Student: The target is a VapC toxin family PIN domain ribonuclease from unclassified Chloroflexota: MQCCNRGPKVIYLDTSALVKRYVEERGSEIIHTFFEKEEGKFTAKIAYVEALAAFSRRRREGGISGNDYVSLCHLFESEWETYMDIVELTDEVLKATRRLIDSYPLRGLDAIHLASALLIRDKTREEITFICSDKNLLDAA

The starting nanobody, numbered sequentially, is: QVQLVESGGGLVQAGGSLRLSCAASGFTSNSATAAWYRQAPGKEREWVAAIFWGTGKTKYADSVKGRFTISRDNAKNTVYLQMNSLKPEDTAVYYCYVFYRREYWGQGTQVTVSA

Modelled complex:
């Protein structure tokens, strides 16, 4: 019988972290290591729109070509359906965002990501690694 | 460097079968996503099927569902597209696609289905 390594079984990616899988930038190497693992990957449903907007902005700024943009968006949508576990924007999540905004200087979308991650931790009773590049969001976590 | 080499294209009569192969080198399979795209003359390149190494799941375009099967051989690091019940509208250049940190494309293999 083979023992598994101990560590987080689940990771949560905010949009900034998720985008780094698809577009190489500072921090992408760490994201690539998480995608090499078979652990569950959570994010909030709003990340779908946020990621697509980020890809579109990169194309307009010349960071990815028009042909690469189309195939990248299709890849992202396909992997969204198969790789990601999606936290819905429920009333429970919204209630949690209110408490977080009261306590921390968070933008609305960052509060949604943090609340979604905390909800998954509570419901699964699993240790969750929260991955983001925003220092204010990371400090609140 | 990831390199992709397609093979298995050719001429076949309607109702026939072909199996495309895409031999890949230069990546690990755990995080990769592989797919087949095709492009008929005068049309935009279209997605056909995908296989996700992280989950093992497959997906198909509606136009090929039930007729085409994507699969892989991890030992050979090779992706296959089994194409059955071929129709003239399946005629196209078929491209292997792999995403591993960035996207990679094969050079394409011609599939021609005659009436």
């Amino acid at each position: 019988m083979q023992c598994c390594n101990r560590g987080p079984k689940v990771i949560y990616l905010d949009t900034s972290a998720l985008v780094k899988r698809y577009v190489e930038e500072r921090g992408s190497e760490i994201i690539h290591t998480f995608f090499e693992k078979e652990e569950g990957k959570f994010t909030a449903k709003i990340a779908y729109v946020e990621a697509l907007a980020a890809f579109s902005r990169r194309r307009r700024e010349g960071g990815i070509s028009g042909n690469d943009y189309v195939s990248l968006c299709h890849l992202f949508e396909s992997e969204w359906e198969t790789y990601m576990d999606i936290v819905e924007l429920t009333d429970e999540v919204l209630k949690a965002t209110r408490r977080l905004i009261d306590s921390y200087p968070l933008r609305g979308l960052d509060a949604i990501h943090l609340a979604s991650a905390l909800l998954i931790r509570d419901k699964t009773r699993e240790e969750i690694t929260f991955i983001c590049s925003d220092k204010n969001l990371l400090d609140a976590a | 460097q990831v390199q992709l080499v397609e093979s298995g294209g050719g001429l076949v009569q309607a109702g026939g079968s072909l199996r495309l192969s895409c031999a890949a080198s230069g990546f690990t399979s755990n995080s990769a996503t592989a797919a087949w795209y095709r492009q008929a003359p005068g049309k935009e390149r279209e997605w056909v099927a995908a296989i996700f190494w992280g989950t093992g799941k497959t997906k198909y375009a509606d136009s090929v569902k039930g007729r085409f099967t994507i699969s892989r051989d991890n030992a050979k690091n090779t992706v296959y597209l089994q194409m059955n019940s071929l129709k003239p509208e399946d005629t196209a250049v078929y491209y292997c696609y792999v995403f591993y940190r960035r996207e990679y494309w094969g050079q394409g293999t011609q599939v021609t289905v005659s009436a």

Tutor: Every structure and binding outcome here comes from prediction, and nothing has been measured.

Student: What does E103W do in the nanobody's CDR3?

Tutor: It ranks lower than the start, which stays the baseline. The model cannot place either design reliably on the target, so contacts offer no explanation.

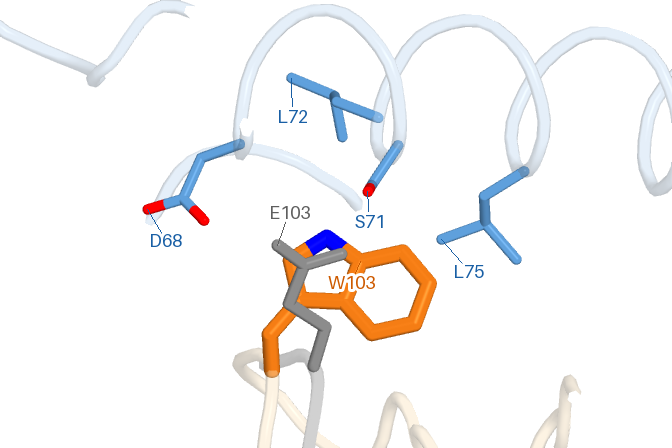
E103W near target D68, S71, L72 and L75, with the old side chain gray, the new one orange and target residues blue. Each close-up shows one of several predicted models, with close polar atoms joined by dashes; the text follows the consensus of the predictions, so the two can differ.

Student: What about T55N in CDR2?

Tutor: That is a predicted gain, and it becomes the baseline. The nanobody now has a credible docked position. N55 only grazes target T82 and Y83, though, which hardly accounts for the improvement.

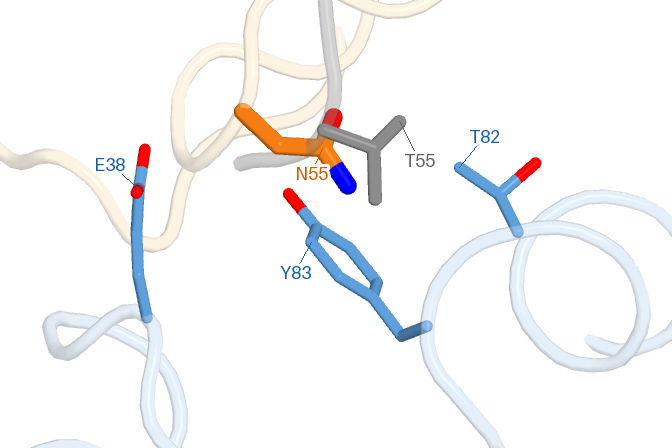
T55N beside target E38, T82 and Y83.

Student: And T33L in CDR1?

Tutor: The modelled interaction gets much weaker. Binder T33 rests against target L75 and hydrogen-bonds to E79, while the mutant has no dependable placement. Leucine is bulkier and lacks a hydroxyl, so it probably cannot serve both that greasy neighbor and the acid.

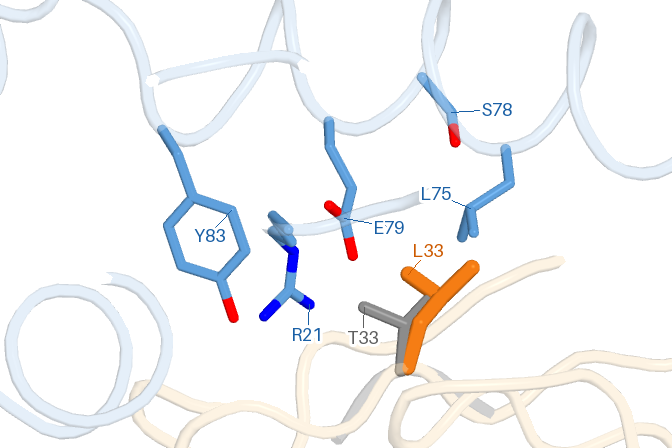
T33L laid onto the earlier design's pose, with target L75, S78 and E79.

Student: How does S29K+G54A fare?

Tutor: It is a large predicted loss. In the baseline, binder S29 hydrogen-bonds to target E36, and the backbone of binder G54 to target Y83. The mutant's docking is uncertain. Both mutations add bulk at contact points, but their effects cannot be separated.

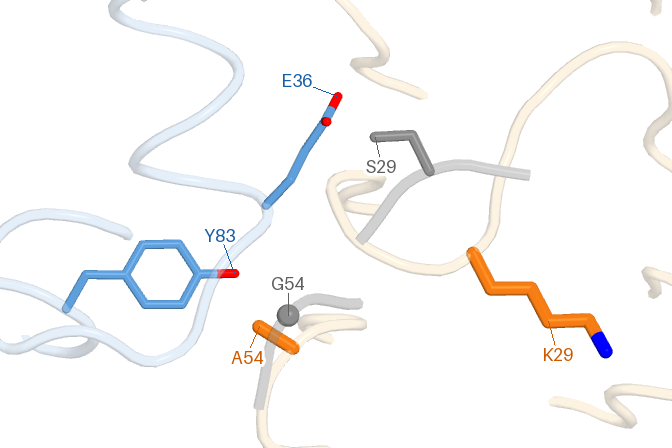
S29K+G54A with target E36 and Y83.

Student: What happens with S31Q in CDR1?

Tutor: The mutant is far less likely to bind, by the model. Binder S31 lies against target F35 and makes a backbone hydrogen bond to R21. With glutamine no clear binding mode emerges. It has the same backbone atoms to offer, so its longer side chain is the likely problem.

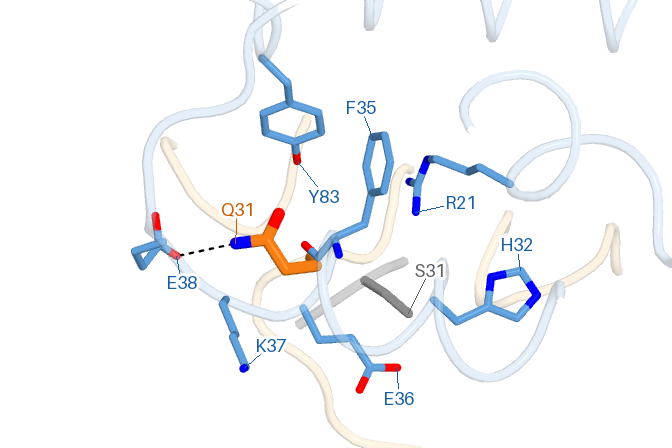
S31Q among target R21, H32, F35 and E36.

Student: How about N55R+R101T?

Tutor: The pair ranks far lower, and the model no longer settles on a placement. Binder N55 only brushes the target, whereas R101 in CDR3 forms a salt bridge with target E29 and leans on H32. Threonine lacks that charge and reach, a plausible cause, although N55R could contribute.

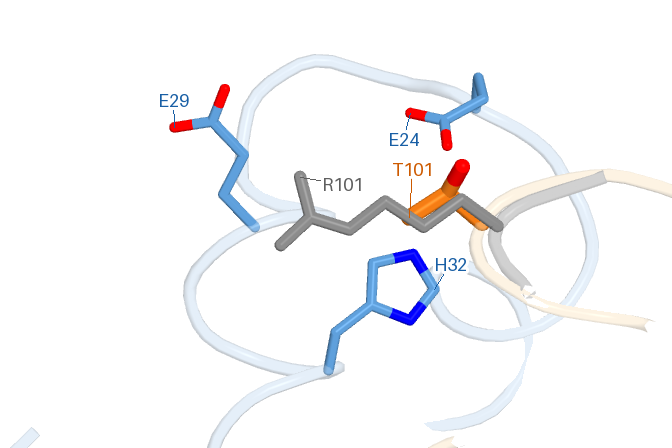
R101T near target E24, E29 and H32.

Student: What does G54S do?

Tutor: It is computed to be unfavorable. The baseline's backbone hydrogen bond from G54 to target Y83 gives way to an uncertain complex. Serine may suit this version of CDR2 poorly, but the contacts do not show why.

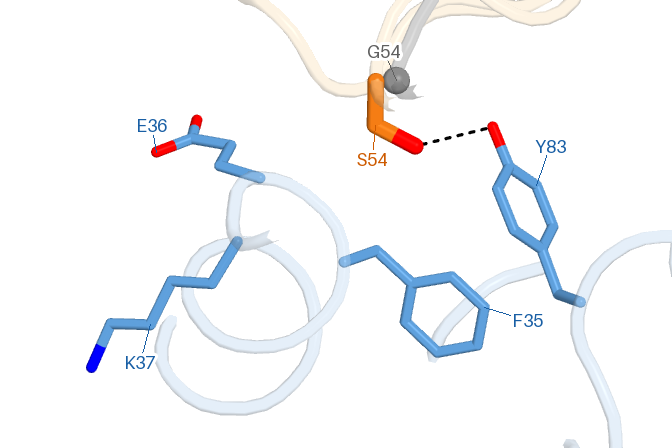
G54S near target F35, E36 and Y83.

Student: And the aromatic pair S31W+R101Y?

Tutor: The predicted loss is large, with no trustworthy docking. Tryptophan may crowd binder S31's place by target R21 and F35, and tyrosine cannot reproduce R101's salt bridge to target E29. Either could be responsible.

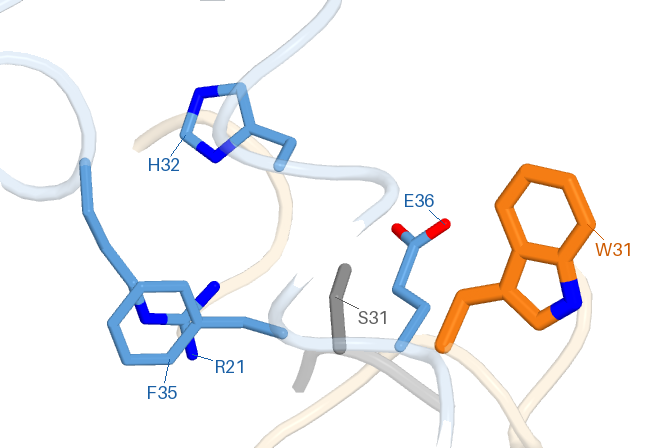
S31W with target R21, H32, F35 and E36.

Student: What comes of F99S in CDR3?

Tutor: Binding is predicted to weaken sharply. The ring of binder F99 sits against target Y22 and L75, and the serine mutant cannot be placed with confidence. A small polar group presumably leaves that hydrophobic patch uncovered.

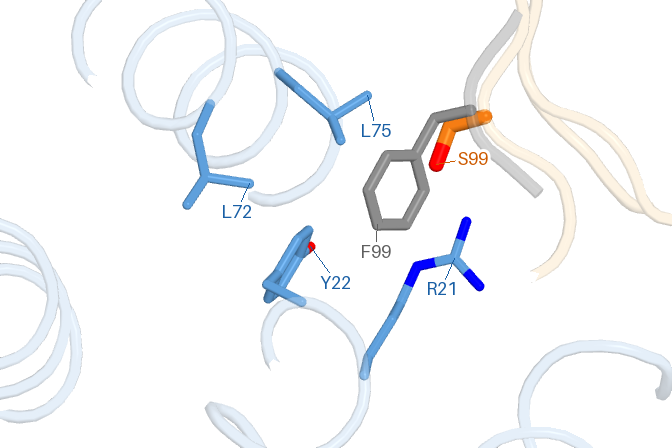
F99S laid onto the earlier design's pose, with target R21, Y22, L72 and L75.

Student: And F52V in CDR2?

Tutor: The modelled interaction gets much stronger, so F52V joins T55N in the baseline. Binder F52 touches target S78, E79, T82 and Y83, while valine keeps only the last two. Elsewhere, binder T33 gains packing against E79, framework Y37 meets target S71, and binder Y100 hydrogen-bonds to E36. The nanobody gives up its S29 hydrogen bond to E36 and its F99 contact with Y22. The smaller side chain seems to let the whole face seat differently.

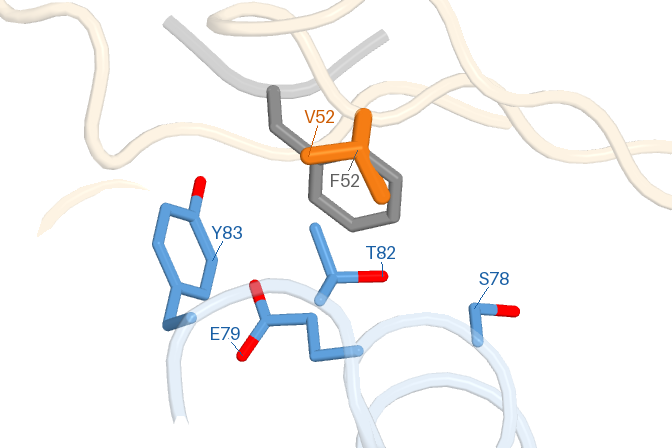
F52V against target S78, E79, T82 and Y83.

Student: What about K57Y+R101A?

Tutor: This mutant ranks far below the new baseline and has no reliable placement. Binder K57 in CDR2 only skims target E81 and T82, but R101 now forms salt bridges with both E29 and E36 and still contacts H32. Losing those seems the likelier cause, though the pair does not isolate it.

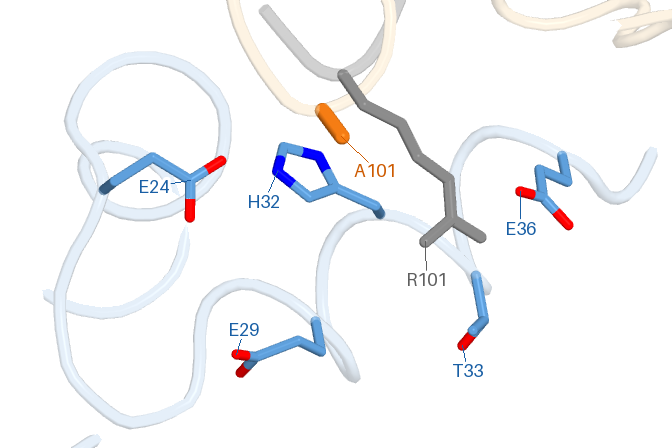
R101A near target E29, H32 and E36.

Student: How does S29G+E103A compare?

Tutor: It ranks about level, so the baseline stays. Binder position 29 grazes target E36 either way. A103 removes an acid from beside target D68, but also gives up a hydrogen bond to S71 and contact with L72. Meanwhile, target E36 gains a hydrogen bond from binder S31 and loses its salt bridge with R101. These changes may cancel.

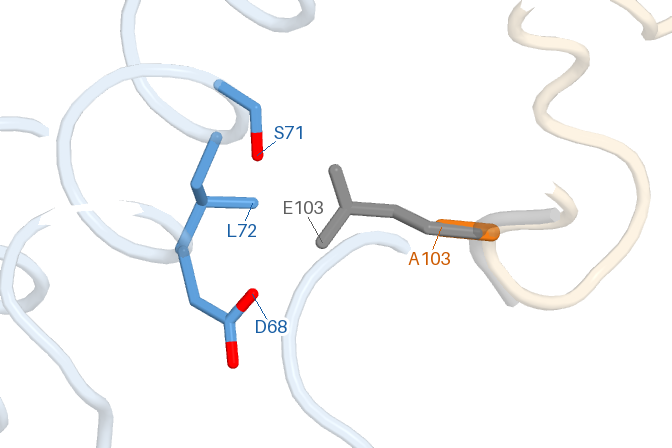
E103A near target D68, S71 and L72.

Student: And G54A+E103V?

Tutor: That brings a predicted gain, and both mutations enter the baseline. Binder G54 has no consistent target contact at this stage, whereas alanine's methyl rests on target Y83. Binder V52 also picks up S78 and E79. V103 makes no lasting contact, losing S71 and L72 but removing the like charge near D68. Added packing and reduced repulsion could both help, and neither mutation is isolated. G54A's earlier loss comes with S29K and with F52 still present, so its effect may depend on context.

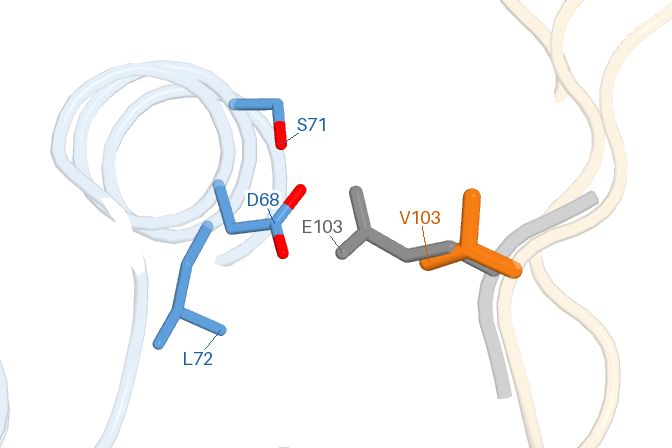
E103V near target D68, S71 and L72.

Student: What does R101S do on its own?

Tutor: It is computed to be strongly unfavorable. Serine still touches target H32, but the salt bridges to E29 and E36 vanish, as does binder Y100's hydrogen bond to E36. This single mutation suggests that arginine's long, positively charged side chain matters, consistent with the losses in every pair that replaces it.

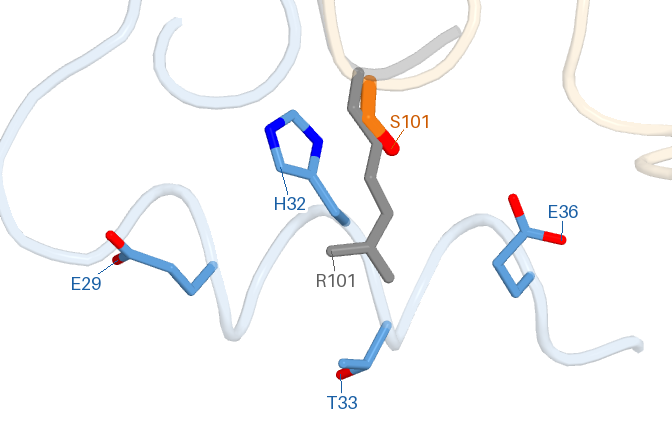
R101S with target E29, H32 and E36.

Student: What about T58A in CDR2?

Tutor: The ranking is essentially unchanged, and the baseline keeps T58. Neither side chain engages the target consistently. Binder V52 loses its contact with target S78, at no evident cost.

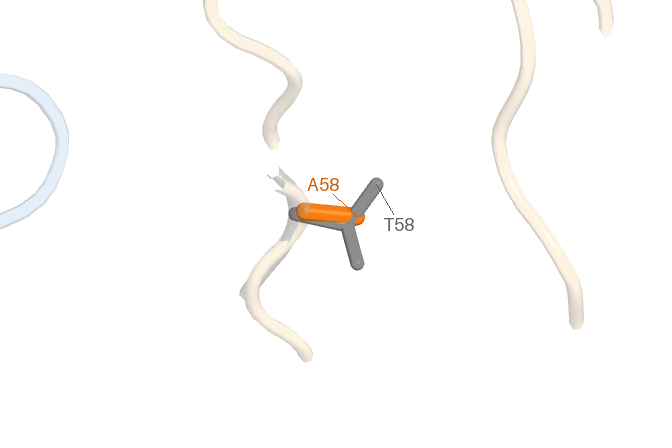
T58A, with no target residue close enough to be drawn.

Student: And A32L in CDR1?

Tutor: There is no clear predicted gain or loss, so A32 stays. Both side chains make only glancing contact with target E79 and Y83. Binder S31 trades its backbone hydrogen bond to target R21 for a side-chain one and adds another to the backbone of F35, while binder Y100 loses its bond to E36. The exchange appears to balance out.

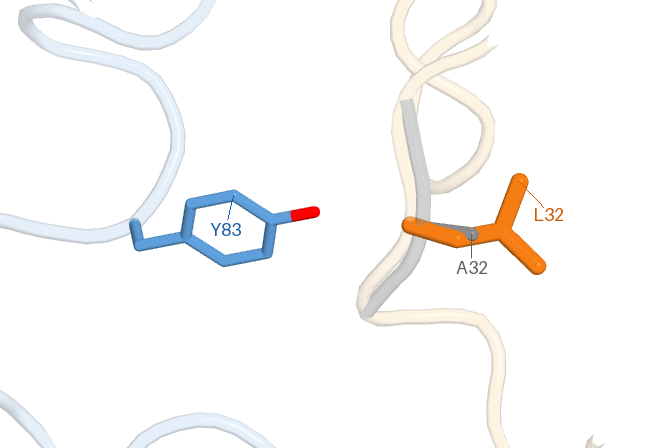
A32L beside target Y83.

Student: Which design is best overall?

Tutor: The one carrying F52V+G54A+T55N+E103V. It ranks far higher than the start and has a confidently predicted interface: QVQLVESGGGLVQAGGSLRLSCAASGFTSNSATAAWYRQAPGKEREWVAAIVWANGKTKYADSVKGRFTISRDNAKNTVYLQMNSLKPEDTAVYYCYVFYRRVYWGQGTQVTVSA

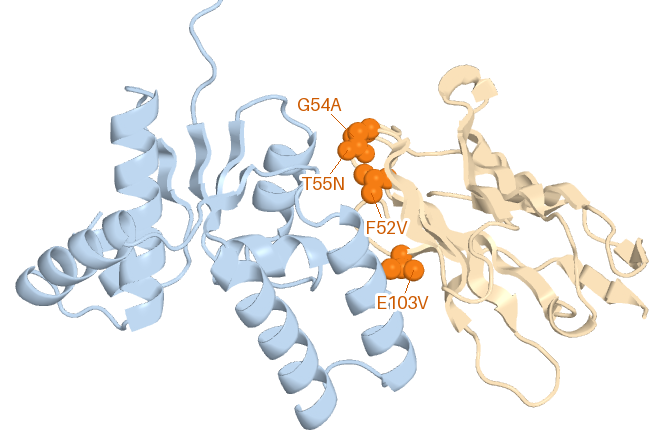
The final complex, with the target pale blue, the binder pale orange and the side chains that differ from the start as orange spheres.

Student: So what does this target want from a binder?

Tutor: The predictions favor arginine at binder position 101, pairing with the helical acids E29 and E36 and lying against target H32, with Y100 also hydrogen-bonding to E36. They favor a large hydrophobic ring at 99 against target R21 and L75, threonine at 33 to touch L75 and hydrogen-bond to E79, and a small serine at 31 beside R21 and E36.

Along target S78, E79, T82 and Y83, compact nonpolar side chains are favored: valine at 52 and, less certainly, alanine at 54. Asparagine is preferred to threonine at 55 for unclear reasons. Binder Y37, W47 and K59 extend the interface to target S71, H74 and S78, though none is tested by mutation.

The predictions argue against replacing R101, putting a small polar residue at 99, enlarging 31 or 33, or keeping phenylalanine at 52. Avoiding an acid at 103, near target D68, may help, but the evidence is mixed: valine gains and alanine ties, each in a pair, while tryptophan loses.